Antibody Fv variants against a conserved protein from Alphaproteobacteria

The target was a conserved protein from Alphaproteobacteria, possibly a single domain of it. Its site comprised two helical stretches and their adjoining loops.

Target: MDGMTLNDFILQEPIWLRSWLFWLMFINTASILFAFTRQEAHWVLTAWLANLLFMPMLFAEFGYTRILGLSHIVFWTPLLVYLWRRRAGIELRSISGAYLWALFASNGLSLVIDYIDLARYLAGDGALT

Starting Fv: VH: QVQLVQSGAEVKKPGASVKVSCKAFGYDFILHYIHWVRQAPGQGLEWVGWININNGRANYAQKFQGRVTMTRDTSISTAYMELSRLRSDDTAVYYCAREMWFFPTLDIWGQGTMVTVSS VL: DIQMTQSPSSVSASVGDRVTIACRASESVGGFLNWYQQRPGKAPQLLIYAASTLQSGVPSRFSGSGSGTDFTLTINSLQPEDFATYYCQQEATDPYTFGGGTKLEIK

Predicted structure:
Amino acid sequence: MDGMTLNDFILQEPIWLRSWLFWLMFINTASILFAFTRQEAHWVLTAWLANLLFMPMLFAEFGYTRILGLSHIVFWTPLLVYLWRRRAGIELRSISGAYLWALFASNGLSLVIDYIDLARYLAGDGALT
Amino acid sequence: QVQLVQSGAEVKKPGASVKVSCKAFGYDFILHYIHWVRQAPGQGLEWVGWININNGRANYAQKFQGRVTMTRDTSISTAYMELSRLRSDDTAVYYCAREMWFFPTLDIWGQGTMVTVSS
Amino acid sequence: DIQMTQSPSSVSASVGDRVTIACRASESVGGFLNWYQQRPGKAPQLLIYAASTLQSGVPSRFSGSGSGTDFTLTINSLQPEDFATYYCQQEATDPYTFGGGTKLEIK
């Protein structure tokens, strides 16, 4: 498996997981549409950019293992706390508000899995291949 | 050049209501939350609440729930705070303050509006 | 509610002195802590946000440090315009609470 990128490993996963990862990439990247008109979306984009920088560092150091979820834990945990604190100002009946709630739910579900993956990694069950 | 200009001092009797205005200049009013913070004479700062200027939704400190209403009129770049059922311990300077774009902190403050409640 | 405790409540110091003001939160606020300066008869002004980041236009003699529950504001080489009241504020949890203030007086 010399020279395999993170994307190469992901492409070997089942279609349901690839679809989920594409959705997460899509919903977080879509923050750019709102980041300059809505402060909450600005922080979604900032956390996503930080994730995009940190995830390759984890992959380079640890390979394709469950520790990769740490990137989400580090950046999305404080993001979701921030969004939860501001939830009173996030209107579901607007496009940007509906987006932020969809993002909150999507990243939240991912975080549940990411925390489980971290626990498994620390218990010695770190391999994803 | 960015500034918040508040309405003038008010003297009210207990049980009345007061509505303080806060007009924004020099920035895009709908992009920033406005907070209201009060300061009783000789005392510290107390957070009253914030309003999302874009959609008009507000969040109030529990102490003020049911007595405070925050609104805005985006056509004249003005935020409002109305406090009802006034008591003598509501005597304070009331500030509006703009929430910074890159961090939820208060970077621009109005000059303050003294509200005096006396019988 | 997160209670913010500032100490000391007042301090007397001379121009050129180094002054340190402490702020303690009753629960962890992470890095969500701000510092404001209020000169007599004036509105508060933002000095430091995110525990340690200086607001634009704030002199470098001001610095903030800390995370979690314990924070400090330090003023190096005190100037005449620095005699004011200083407030910390947390923004981790509603309601956004302020410390009781620290009055910095000329000795």

Numbering is sequential along each chain, and antibody residues are marked VH or VL. The starting Fv contacted the target from Phe36 to Trp43 and from Arg85 to Glu91, mostly through VH. All structures and outcomes were computed predictions, not laboratory measurements.

1. VH p.Asn52Arg, in CDR-H2, underperformed the starting design in silico. The asparagine had hydrogen-bonded to the backbone of target Gly89. The arginine could not be placed reliably, so it is only an inference that a short polar side chain suited this spot better. The starting design remained the current lead.

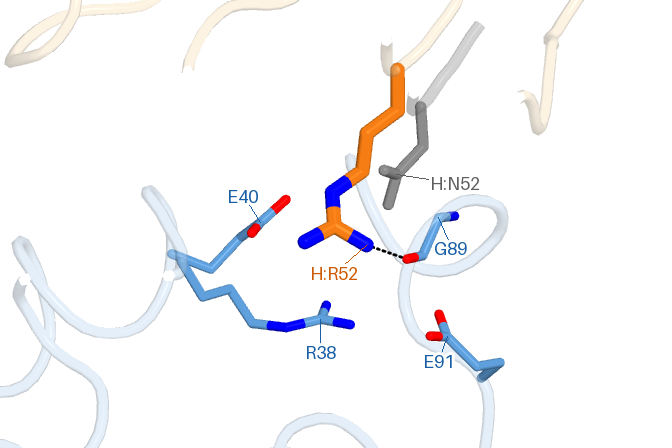
VH p.Asn52Arg is shown with the old side chain in gray, the new one in orange, and target Arg38, Glu40, Gly89 and Glu91 in blue. In every panel, a dashed line is a polar contact in that particular model; a bond that most other predictions lack is treated as absent in the text.

2. VH p.Pro104Leu, in CDR-H3, was strongly favored by the calculation and became the current lead. Like the proline, the leucine only grazed the target, near Arg85 and Arg86. Elsewhere, a backbone hydrogen bond to target Gln39 passed from VH Met100 to VH Leu31, and VH Asn54 gained one to the backbone of target Thr37. Removing proline's constraint may have let the loops settle differently.

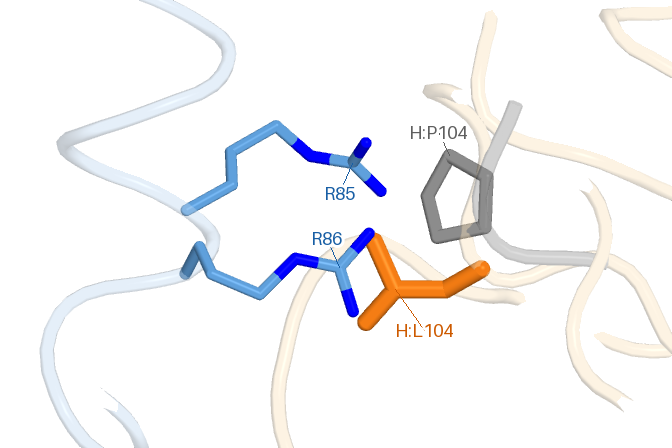
VH p.Pro104Leu is shown by target Arg85 and Arg86, with the old binder laid onto the new pose.

3. VL p.Phe32Asp, in CDR-L1, was computed to be unfavorable and was dropped. The ring had rested against target Arg85, with which the aspartate formed a salt bridge instead. That charge pair apparently did not repay the lost packing, perhaps because water competes for charged groups.

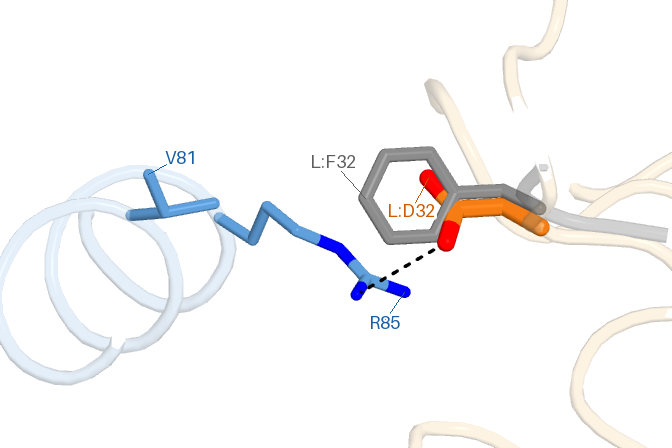
VL p.Phe32Asp appears beside target Val81 and Arg85.

4. VH p.Phe102Ala and VH p.Leu104Glu, both in CDR-H3, had a negative predicted effect and were not kept. The alanine still touched target Trp43 but lost the ring's contact with Tyr82, while the glutamate formed salt bridges with target Arg85 and Arg86. Lost aromatic packing may have outweighed the charge pairing, but the changes were not tested separately.

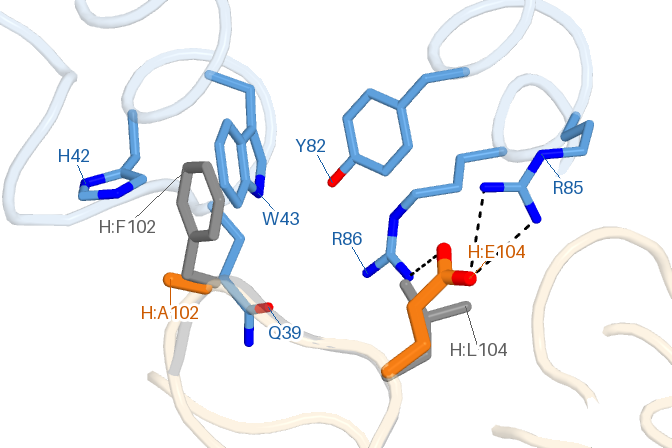
VH p.Phe102Ala and VH p.Leu104Glu are shown near target Trp43, Tyr82, Arg85 and Arg86, with the old binder superposed on the new pose.

5. The variant combining VH p.Arg57Ile in CDR-H2 with VL p.Glu91Asp in CDR-L3 outperformed the current lead in silico, and both changes were carried forward. The isoleucine gave up a hydrogen bond to the backbone of target Ala88 but still lay against target Gly89 and Glu91. The shorter acid preserved the salt bridge and backbone hydrogen bond to target Arg85. VH Leu104 now packed against that arginine, and VH Tyr33 hydrogen-bonded to target Arg86. This suggested a closer fit, attributable to neither change alone.

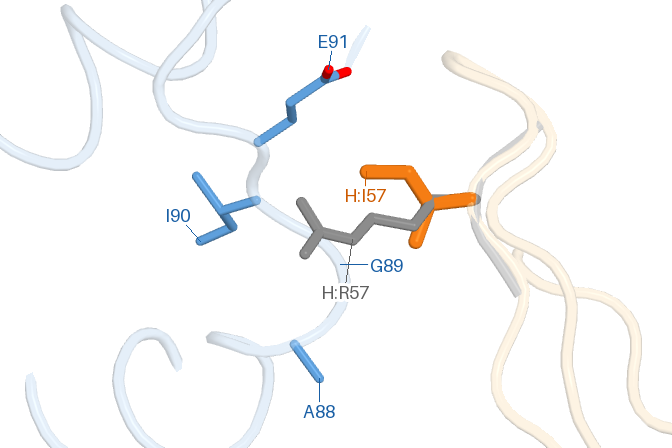
VH p.Arg57Ile is drawn with target Ala88, Gly89, Ile90 and Glu91.

6. The calculation disfavored VH p.Asn54Val in CDR-H2 together with VL p.Phe32Ile, so the current lead stood. Valine's nonpolar side chain could not keep the hydrogen bond to the backbone of target Thr37, and it only brushed Arg38. The isoleucine maintained contact with target Arg85. The lost bond was a plausible cause, though removing the ring may also have mattered.

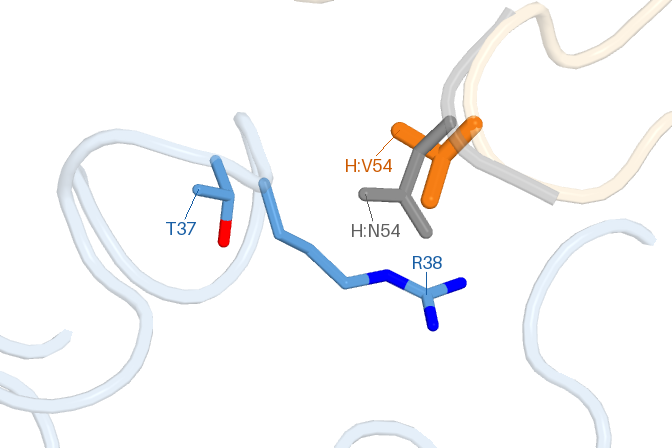
VH p.Asn54Val appears next to target Thr37 and Arg38.

7. VH p.Asn55Tyr, in CDR-H2, was predicted to be severely damaging and was discarded. The tyrosine reached target Arg38 and hydrogen-bonded to Ser96, but the asparagine's bond to the backbone of target Gly89 disappeared, as did that of VH Asn52. The bulky ring probably disturbed the close approach of these loops.

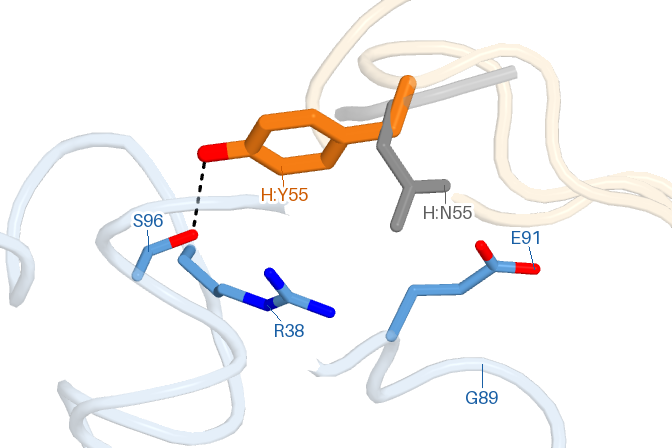
VH p.Asn55Tyr is shown among target Arg38, Gly89, Glu91 and Ser96.

8. VL p.Asp91Trp underperformed by a wide margin in silico, and the aspartate stayed. The backbone hydrogen bond to target Arg85 survived, but the salt bridge did not, and VH Phe102 lost its packing against target Pro78 and Tyr82. New backbone bonds elsewhere seemingly could not offset the missing charge and added bulk.

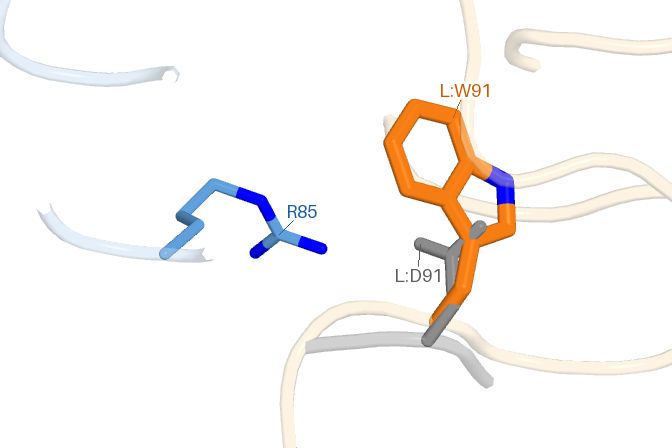
VL p.Asp91Trp is drawn beside target Arg85.

9. VH p.Trp101Gly, in CDR-H3, was predicted to be advantageous and joined the current lead. The tryptophan had lain against target Gln39, His42 and Trp43, whereas glycine made little contact. VH Tyr33 lost its hydrogen bond to target Arg86, but VH Leu31, Tyr33 and Trp50 gained packing against target Phe36, Gly89 and Arg86, respectively. A small, flexible residue may have let the neighboring loops sit closer.

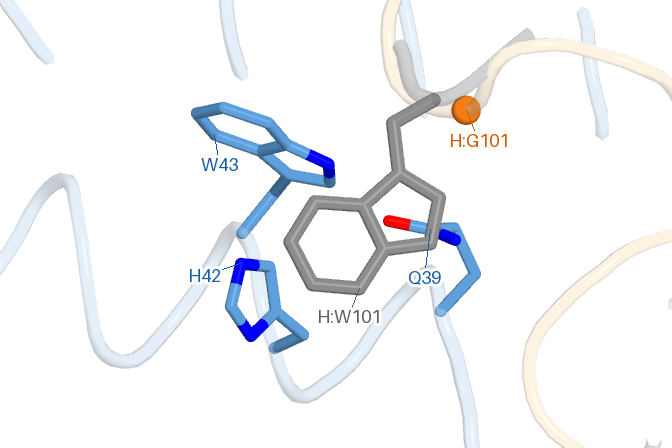
VH p.Trp101Gly appears with target Gln39, His42 and Trp43.

10. VH p.Phe102Trp with VL p.Tyr96Gln, in CDR-L3, was predicted to be tolerated, about level with the current lead, which was retained. The tryptophan kept phenylalanine's contacts with target Trp43, Pro78 and Tyr82 and extended to Leu79. The glutamine lost tyrosine's marginal contact with target Arg85 and Arg86. Both changes may have been neutral, or their effects may have canceled.

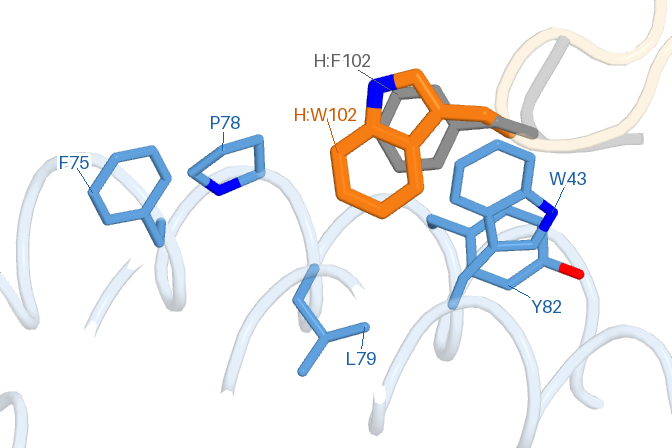
VH p.Phe102Trp is shown among target Trp43, Phe75, Pro78, Leu79 and Tyr82.

11. For VH p.Gly101Pro, the predicted effect was negative, and glycine was kept. Proline added packing against target Trp43, so the contacts did not explain the result. Its ring may have restricted a backbone shape available to glycine.

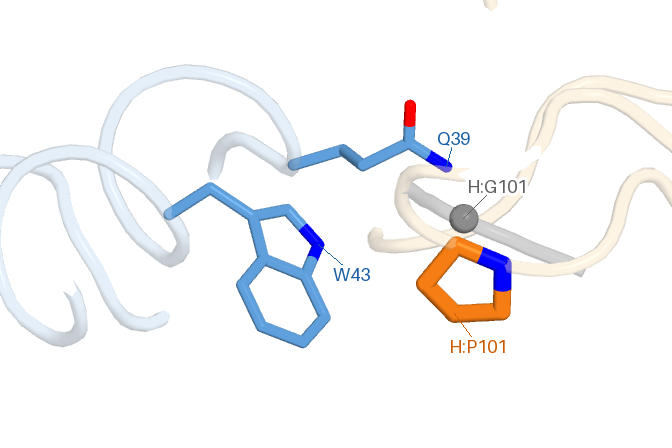
VH p.Gly101Pro is drawn near target Gln39 and Trp43.

12. VH p.Leu104Val was disfavored by the calculation and set aside. By this stage the leucine was nestled against target Tyr82, Arg85 and Arg86, of which valine reached only Arg86. VH Leu31 also lost its backbone bond to target Gln39. Leucine's extra length appeared to matter along this helix.

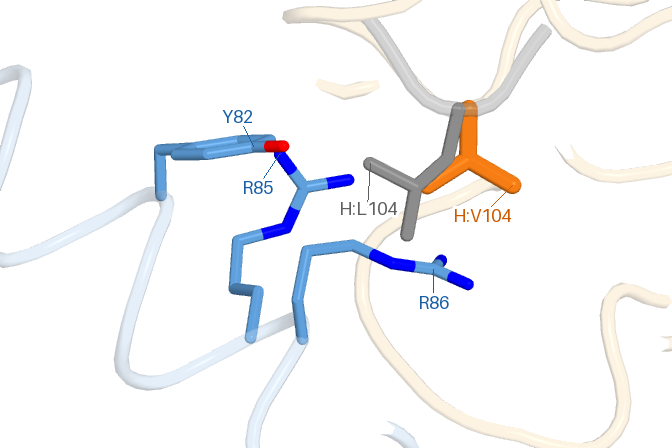
VH p.Leu104Val appears alongside target Tyr82, Arg85 and Arg86.

13. VH p.Tyr33Glu, in CDR-H1, was computed to be highly unfavorable and was not adopted. The tyrosine had hydrogen-bonded to target Glu40 and leaned on Arg86 and Gly89. Glutamate formed a salt bridge with target Arg86 but placed a negative charge beside Glu40. Repulsion probably dominated, compounded by VH Trp50 losing contact with target Arg86 and Ala88.

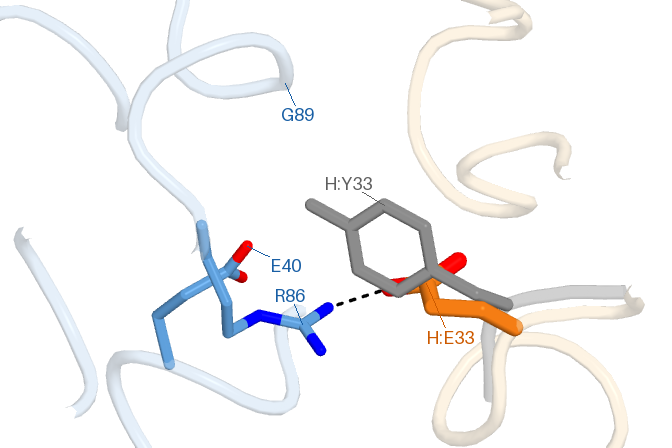
VH p.Tyr33Glu is shown with target Glu40, Arg86 and Gly89.

14. VH p.Gly101Gln plus VH p.Phe102Asp underperformed in silico, leaving the current lead in place. The glutamine gained a hydrogen bond to target His42, while the aspartate touched Trp43 but no longer Pro78 or Tyr82. A charge likely suited that nonpolar patch poorly, although losing glycine could also have contributed.

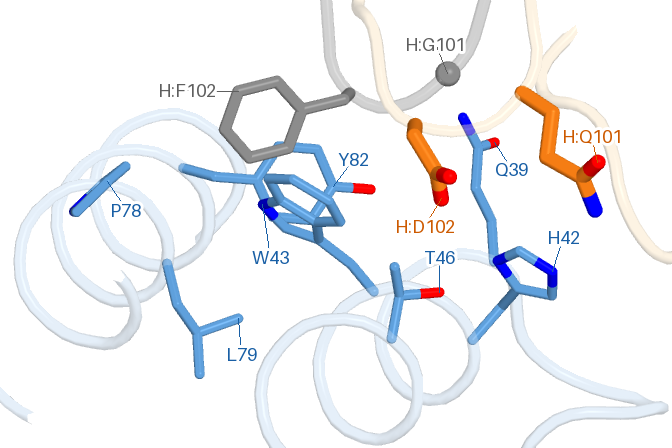
VH p.Gly101Gln and VH p.Phe102Asp are drawn near target His42, Trp43, Pro78 and Tyr82.

15. VH p.Glu99Asn, in CDR-H3, had a large negative predicted effect and was not retained. The shorter, neutral asparagine lost the salt bridge to target Arg86, and VH Tyr33 and Trp50 stopped packing against that arginine. New CDR-H3 backbone bonds did not compensate, suggesting that the glutamate had also held the arginine in position for those rings.

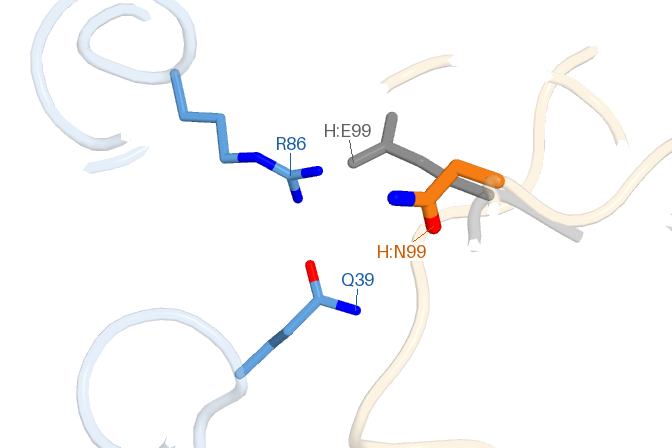
VH p.Glu99Asn appears beside target Gln39 and Arg86.

The best design was variant 9, carrying VH p.Arg57Ile, VH p.Trp101Gly, VH p.Pro104Leu and VL p.Glu91Asp. It far outperformed the starting Fv in silico, and its interface was predicted with confidence.

Final Fv: VH: QVQLVQSGAEVKKPGASVKVSCKAFGYDFILHYIHWVRQAPGQGLEWVGWININNGIANYAQKFQGRVTMTRDTSISTAYMELSRLRSDDTAVYYCAREMGFFLTLDIWGQGTMVTVSS VL: DIQMTQSPSSVSASVGDRVTIACRASESVGGFLNWYQQRPGKAPQLLIYAASTLQSGVPSRFSGSGSGTDFTLTINSLQPEDFATYYCQQDATDPYTFGGGTKLEIK

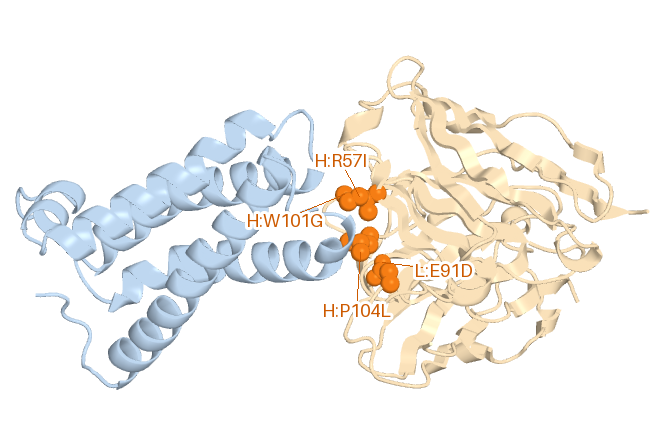
The whole final complex is shown with the target in pale blue, the Fv in pale orange and the side chains that differ from the start as orange spheres.

Against this target, the predictions favored acids at VH 99 and VL 91, paired with target Arg86 and Arg85, respectively. Around those arginines they favored packing from VH Tyr33, VH Leu104 and VL Phe32; VH Trp50 also packed there but was never varied. Asparagines at VH 52 and 55 suited the target backbone at Gly89, and glycine was the best residue tried at VH 101. Evidence from paired changes was less certain, but supported an aromatic ring at VH 102 against target Trp43, Pro78 and Tyr82, asparagine at VH 54 and isoleucine at VH 57. The calculations argued against bulk at VH 55 or VL 91, a large or rigid residue at VH 101, an acid beside target Glu40, and trading nonpolar side chains for extra salt bridges.